Mutating a minibinder against a response regulator

The target is a response regulator transcription factor from Idiomarinaceae, or possibly one domain of it.

Target sequence: MSKFKILIVEDDVVLRELLEFLLQREGYETHCCNNGSEAQDWLRGSTPDLVLLDLQLPIISGAQLIQWLRNREPSRAIPILVLTSLQDDDDIANALDSGANDYMVKPFQPKELQARLRKLLNIQSQKRSFS

Starting binder sequence: SPESNLTPEERRELERKMRKAIRELLKAYKNPEKLSPEEFAEIARKAEELLKAAADDEQLKAYHNIIVELLPSVAPAFEEAQRQ

In silico complex, binder last:
Amino acid sequence: MSKFKILIVEDDVVLRELLEFLLQREGYETHCCNNGSEAQDWLRGSTPDLVLLDLQLPIISGAQLIQWLRNREPSRAIPILVLTSLQDDDDIANALDSGANDYMVKPFQPKELQARLRKLLNIQSQKRSFS
Amino acid sequence: SPESNLTPEERRELERKMRKAIRELLKAYKNPEKLSPEEFAEIARKAEELLKAAADDEQLKAYHNIIVELLPSVAPAFEEAQRQ
């Protein structure tokens, strides 16, 4: 069975590597881009199951990338989880209005990240400790 | 909590050290061949000390929980890479 593939769009190298680690440990396949332009280039040839993006991206903003995704047939329905800072209340509302499905504040709790990803991917709890 | 044992200055310094520890643990995970066992042991020891220092601070909880997730994943991967 194919793994879920998550596109990570984040310009901070440490945060990008942390996200990659956490997601790969949970069994996801990941692809990382460090800006919205790289993400658009990759998305023209590939379709992820979810996009995890920082709202504060260089070159193409997170809000612009969300709008672009929603206006393309191959990506219109892909779940989008945004990462943001507490200082960006208006940006959070704007991202949700633009089509983001959920958001998470940085620095994030690993368990919360994993739960939000499972929710957006419509994954029932598949933890090893099922009883 | 108004009963936090950390001053704002101590919290900022601890946060900086925790971010550094996260970076070093991720580096050890991705490139274990670039670290000696002694270097890794020091990274792990520092991370454990930071966990103790930050244990009850709500503002550092996210960093605390990230290190708690990293340590038990990184140490076995590093030890396995050393056997190869």

Every structure and outcome here is a computational prediction, with no laboratory measurement behind it.

1. The binder's L70, in helix 3, rests against the target's L18 and F21. Is L70F predicted to compromise binding? Yes, severely, so the starting design remains the running best. Phenylalanine still meets F21 but loses L18. Both side chains are hydrophobic, so the likely trouble is shape: a broad, rigid ring may not fit where branched leucine does.

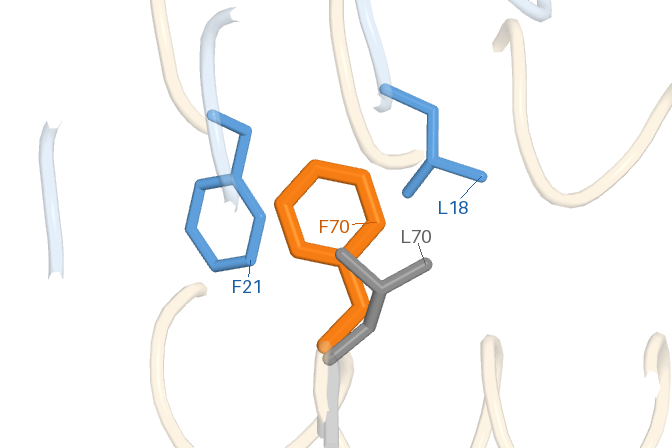
L70F beside target L18 and F21, with the old side chain in gray, the new one in orange and target residues in blue. The close-ups each come from a single predicted structure, whose polar contacts are dashed; a bond that most other predictions lack is treated as absent in the text.

2. In helix 1, the binder's R23 lies against the target's V14. Relative to the running best, is R23P modelled as a tighter or a looser binder? Tighter, and this candidate becomes the running best. Proline keeps the V14 contact, and binder E69 now also reaches target L22. Although proline often disturbs helices, its compact nonpolar ring may suit valine better than a long, charged arginine does.

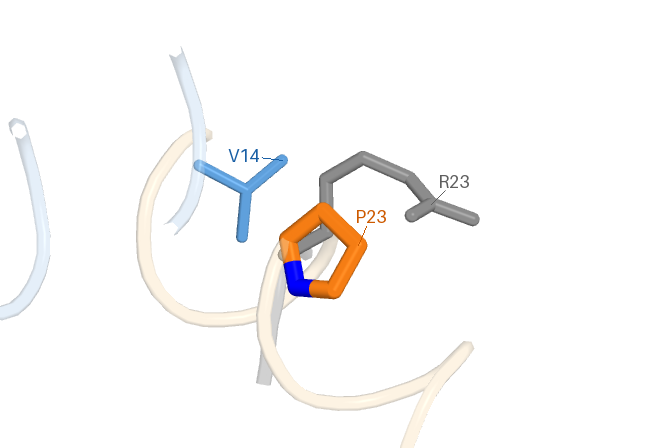
R23P beside target V14.

3. The binder's Y29, in helix 1, leans on the target's F21. Would Y29H tighten or loosen the predicted grip on the target? Neither, likely, and tyrosine stays. Histidine also meets F21, which suggests that a smaller aromatic ring can do much the same job.

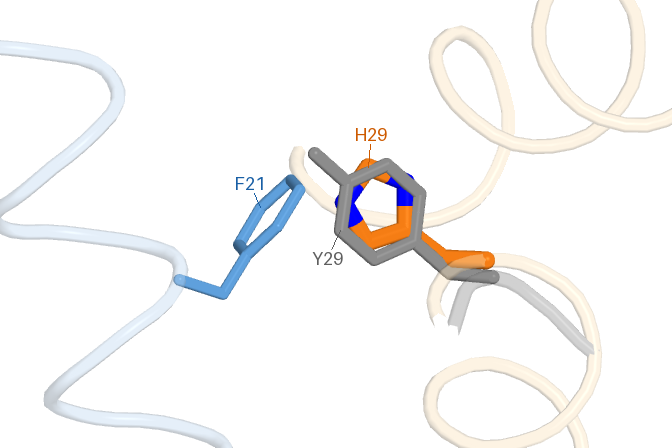
Y29H beside target F21.

4. The small A62 in the binder's helix 3 touches P107, in a target loop. Should A62Y be considered a gain-of-binding mutation? No, it is predicted to lose a great deal of binding and is dropped. Tyrosine contacts target P107 and F108, but the binder's neighbouring Y63 comes away from P107. The large ring probably needs more room than the loop allows.

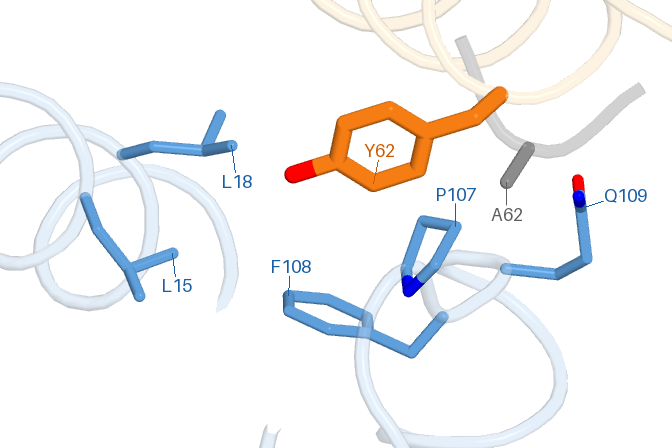
A62Y among target L15, L18, P107, F108 and Q109.

5. The binder's P23, carried forward in helix 1, sits against target V14. Does P23I compromise predicted binding? Yes, so proline stays. Isoleucine also touches V14, and the contacts do not explain the loss. Proline's particular shape or its effect on the backbone may matter more than hydrophobicity alone.

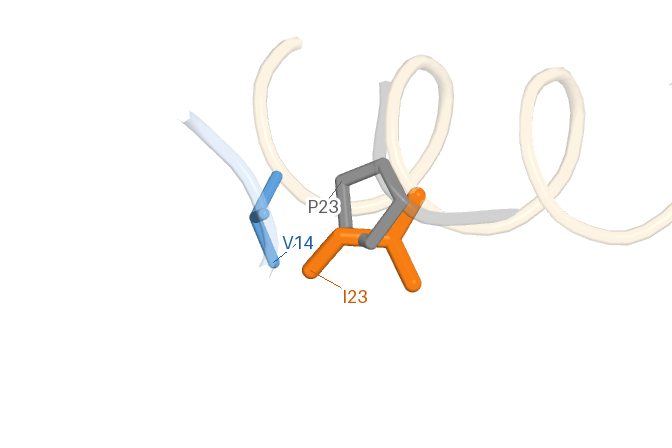
P23I beside target V14.

6. In the running best, K61 of helix 3 lies against Q109 in the target loop. Is the K61Q candidate expected to bind more tightly or more loosely? Neither; its predicted affinity is about the same, and the mutation is not kept. Glutamine only grazes Q109, suggesting that lysine's packing there contributes little.

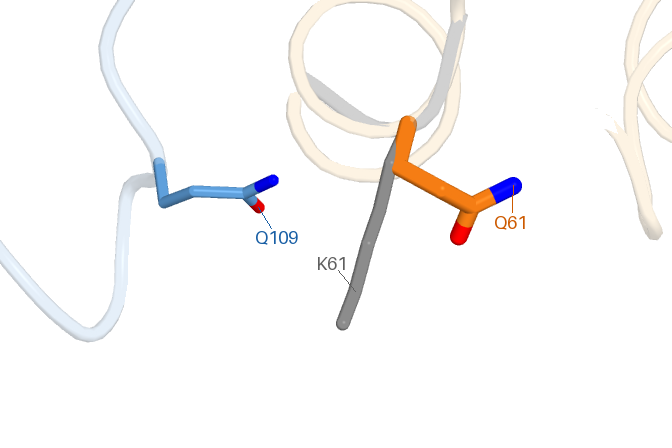
K61Q beside target Q109.

7. The binder's H64, in helix 3, makes no lasting contact with the target. Would H64S tighten or loosen the modelled grip? Loosen it, so histidine is retained. Serine makes no lasting contact either, leaving the result without a direct explanation at the interface. Histidine may help support the helix that presents its neighbours to the target.

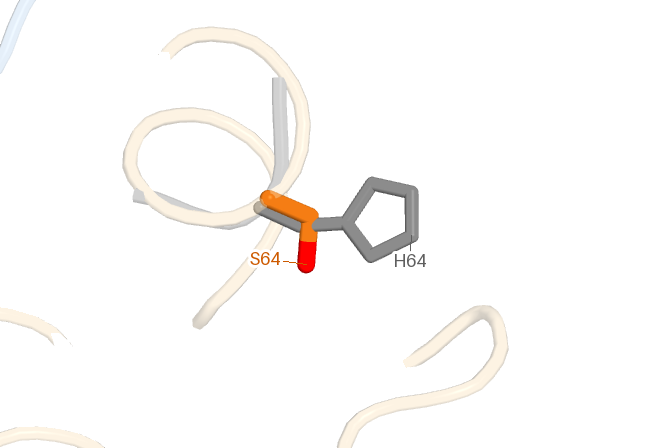
H64S, with no target residue near enough to be drawn.

8. The binder's P23 contacts target V14 from helix 1. Should P23V count as a gain-of-binding mutation? No, it loses predicted binding and is set aside. Valine still meets V14, but in helix 3 binder E69 loses target L22 and binder L70 loses target L18. As with isoleucine, a branched nonpolar side chain does not stand in for proline, perhaps because proline influences how the helices sit.

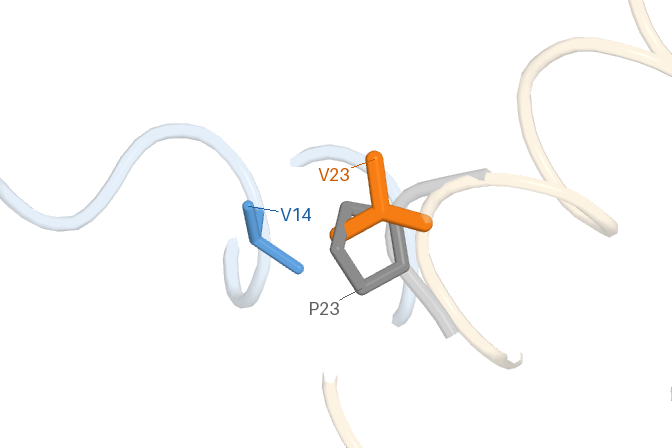
P23V beside target V14.

9. The ring of binder Y29, in helix 1, rests on target F21. Is Y29E expected to compromise binding? Yes, and the running best is unchanged. Glutamate still touches F21, but binder K30 loses its salt bridge to target E17, and binder E69 loses target L22. A carboxylate is probably a poor partner for a phenyl ring, particularly on a target helix that carries the acidic E17 and E20.

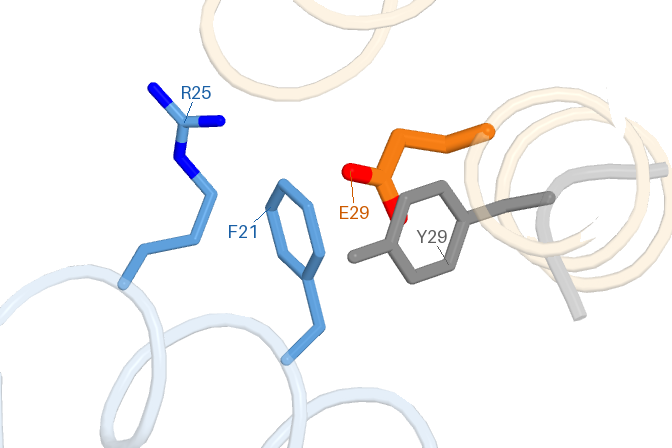
Y29E beside target F21 and R25.

10. The binder's K61, in helix 3, runs alongside target Q109. Relative to the running best, is K61T a tighter or a looser binder? Neither; computed affinity roughly matches, and the mutation is not carried forward. Like glutamine, threonine hardly reaches Q109, another sign that lysine's contact is dispensable.

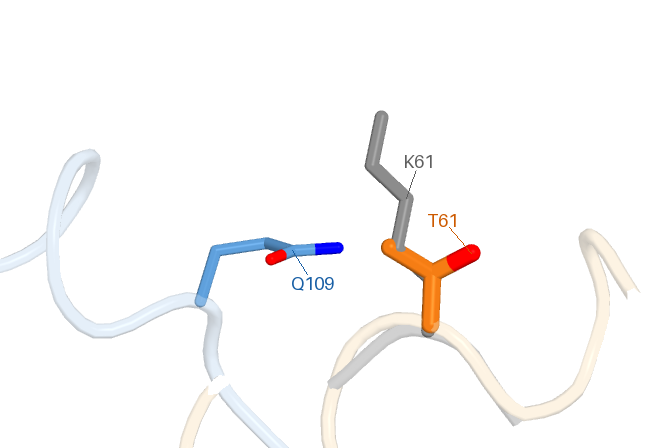
K61T beside target Q109.

11. From helix 3, the binder's L70 touches both L18 and F21 of the target. Would L70M tighten or loosen the predicted hold? Loosen it, so leucine stays. Methionine keeps F21 and gives up L18, as phenylalanine did, while binder E69 loses target L22. Leucine's forked end seems better shaped to meet both hydrophobic partners at once.

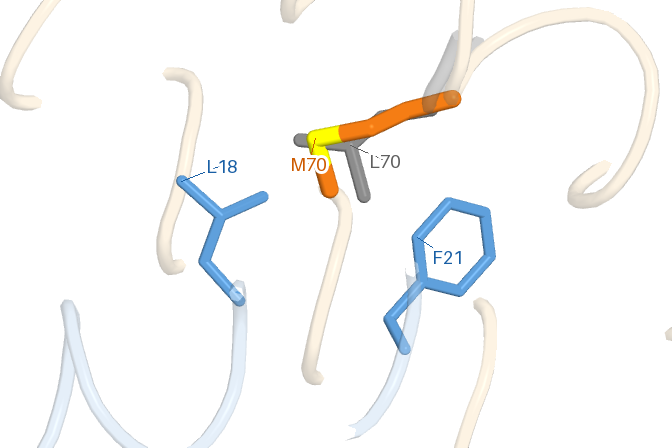
L70M beside target L18 and F21.

12. Target F21 is the partner of the binder's Y29 in helix 1. Should Y29V be considered a gain-of-binding mutation? No, modelled binding falls, and tyrosine is kept. Valine contacts F21, but binder S73 no longer does, and the salt bridge from binder K30 to target E17 disappears. With histidine tolerated and both glutamate and valine disfavoured, this position appears to prefer a flat ring.

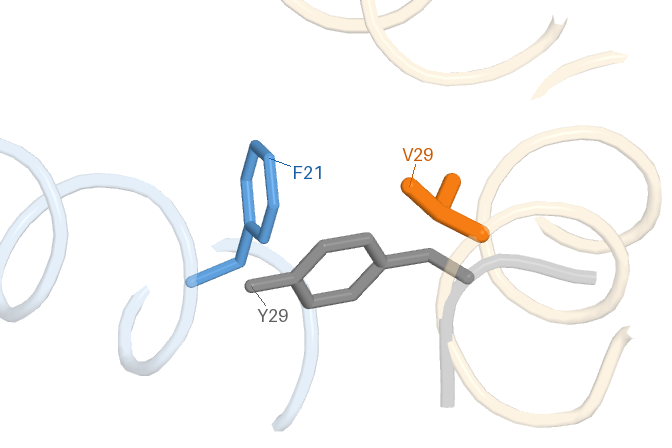
Y29V beside target F21.

13. The methyl group of binder A62, in helix 3, sits against target P107. Does A62L compromise computed binding? Yes, badly, and alanine stays. Leucine reaches target P107 and F108, while contacts along helix 1 rearrange. Binder R19 gains a salt bridge to target D12 and touches V14, but binder P23, L26 and K30 lose target V14, L18 and E17, respectively. The added bulk probably levers the binder out of its former seat.

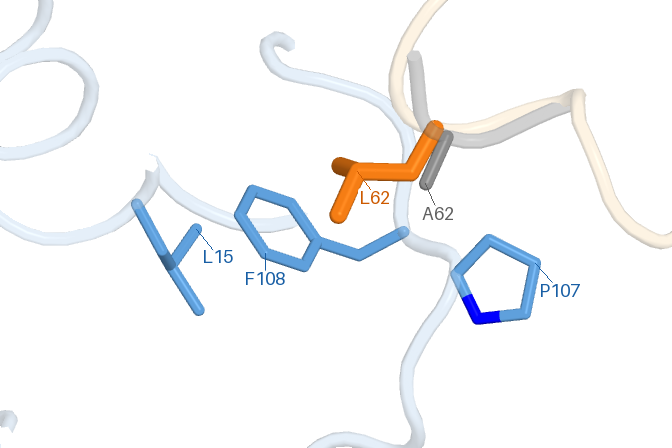
A62L near target L15, P107 and F108, with the old binder overlaid on the new pose.

14. The binder's Y63, also in helix 3, lies against target P107. Compared with the running best, is Y63W predicted to be tighter or looser? Looser, so it is dropped. Tryptophan keeps P107, binder R19 pairs with target D12, and binder I22 meets target V14 and L18. However, binder L26, K30 and E69 lose target L18, E17 and L22, respectively. The larger ring seems to force an unfavourable exchange of contacts.

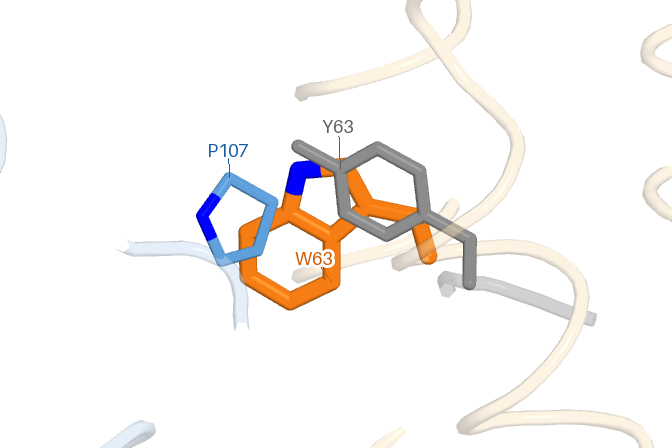
Y63W beside target P107.

15. The binder's A62 meets the target loop at P107. Would A62I, in helix 3, tighten or loosen the expected grip? Loosen it greatly, and the running best stands. Isoleucine touches target P107 and F108, but binder E69 loses both its contact with target L22 and its backbone hydrogen bond with target R25. Crowding at the loop may disturb the fit farther along the helix.

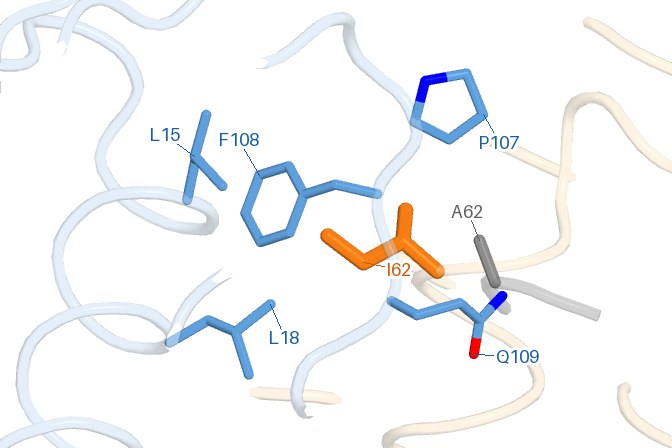
A62I among target L15, L18, P107, F108 and Q109.

16. In helix 1, the binder's I22 only brushes target V14. Should I22R count as a gain-of-binding mutation? No, predicted binding drops sharply, and isoleucine stays. Arginine lies against target E17, E20 and F21, forms salt bridges with both glutamates and hydrogen-bonds to target Q24, but the whole binder shifts. Binder P23 loses target V14, and binder L26 loses target E17 and L18. Binder R11 now pairs with target D12, while binder E15 touches target V13 and approaches the like-charged E17. The new pairings apparently cannot make up for the displaced packing and possible repulsion.

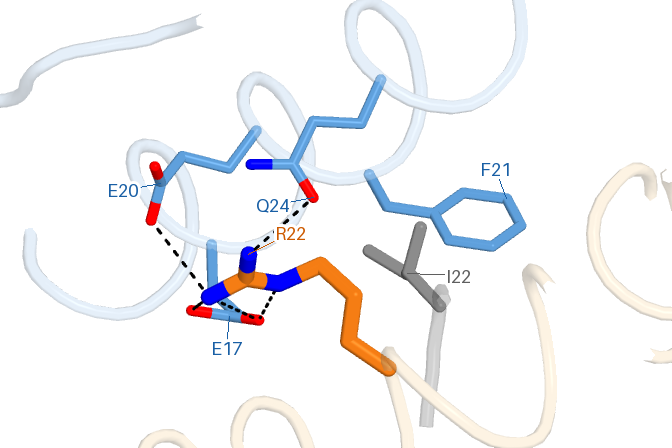
I22R near target E17, E20, F21 and Q24, with the old binder overlaid on the new pose.

17. The binder's A62 tucks against target P107 from helix 3. Is A62M predicted to compromise binding? Yes, by a wide margin, so it is not kept. Methionine touches P107, and binder R19 picks up target D12 and V14, but binder L26, K30 and Y63 lose target L18, E17 and P107, respectively. A flexible chain fares like the aromatic and branched ones, pointing to size as the likely problem.

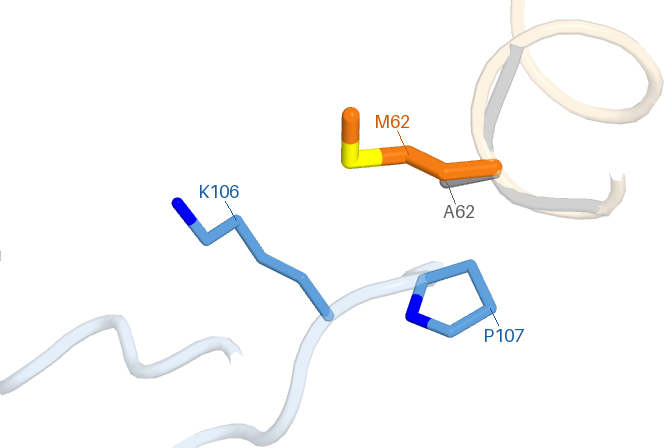
A62M near target K106 and P107, with the old binder overlaid on the new pose.

18. The long side chain of binder K61, in helix 3, rests on target Q109. Relative to the running best, is K61S modelled as tighter or looser? Tighter, and this candidate becomes the running best. Serine forms a hydrogen bond with Q109, which plausibly accounts for the gain. Glutamine and threonine are polar too, yet neither made that bond, so the placement of the polar group seems to matter.

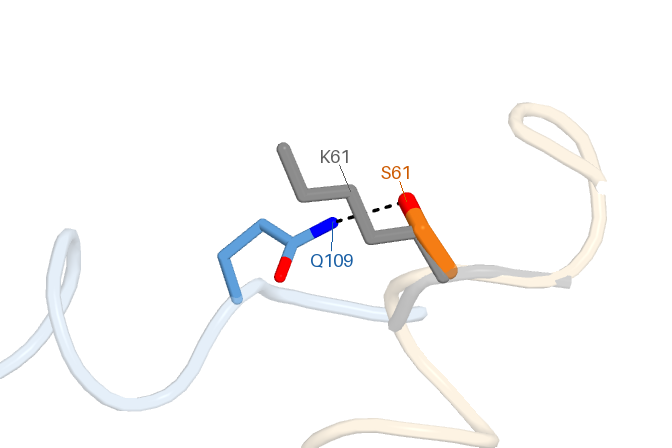
K61S beside target Q109.

19. The ring of binder Y63, in helix 3, contacts target P107. Would Y63F tighten or loosen the predicted grip? Neither, likely, so the running best keeps tyrosine. Phenylalanine preserves the P107 contact. Aromatic rings commonly pair well with proline, and tyrosine's hydroxyl appears to add little here.

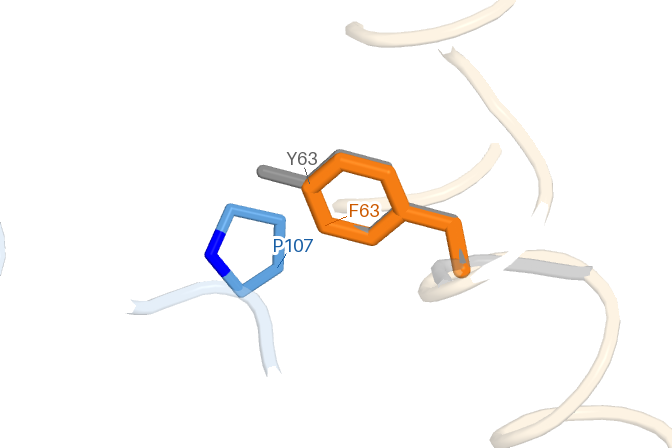
Y63F beside target P107.

The best design overall is R23P+K61S. Its predicted binding is far better than that of the starting design, and its interface is modelled with confidence.

Final binder sequence: SPESNLTPEERRELERKMRKAIPELLKAYKNPEKLSPEEFAEIARKAEELLKAAADDEQLSAYHNIIVELLPSVAPAFEEAQRQ

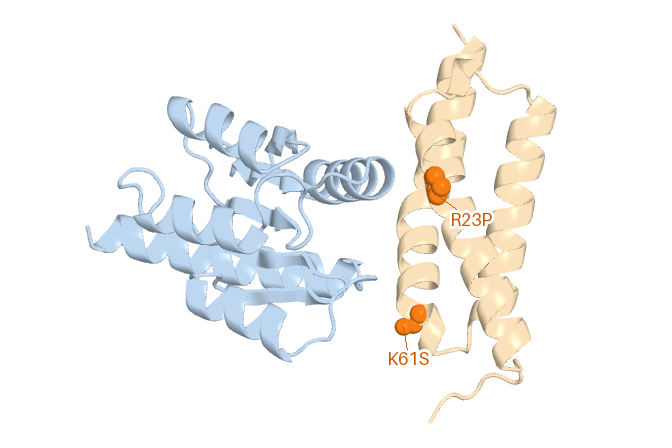
The final complex, with the target in pale blue, the binder in pale orange and the side chains of R23P+K61S as orange spheres.

Against this target, the predictions favour a binder that covers the hydrophobic helical surface of V14, L18, F21 and L22 with well-fitted side chains. At binder position 23, proline does better against V14 than arginine, isoleucine or valine. Position 29 favours a ring, tyrosine or histidine, against F21, and position 70 favours leucine, which reaches both L18 and F21. At the target loop, the preferences are serine at binder position 61 to hydrogen-bond with Q109, and alanine at 62 with tyrosine or phenylalanine at 63 to meet P107.

The rest of the modelled interface was not mutated, so its preferences are untested. Binder L26 and I66 cover target L18, and binder S73 touches target F21. Binder K30 forms salt bridges with target E17 and E20, binder E69 pairs with target R25, and binder N65 hydrogen-bonds to target Q109. Binder N65, I66 and E69 also rest on target P110.

The predictions weigh most heavily against bulk at binder position 62, phenylalanine at 70 and arginine at 22. They also disfavour methionine at 70, tryptophan at 63, glutamate or valine at 29, and serine at 64, even though that position has no lasting contact with the target. New contacts tend to be a poor bargain when they displace those that already seat the binder's helices on the target.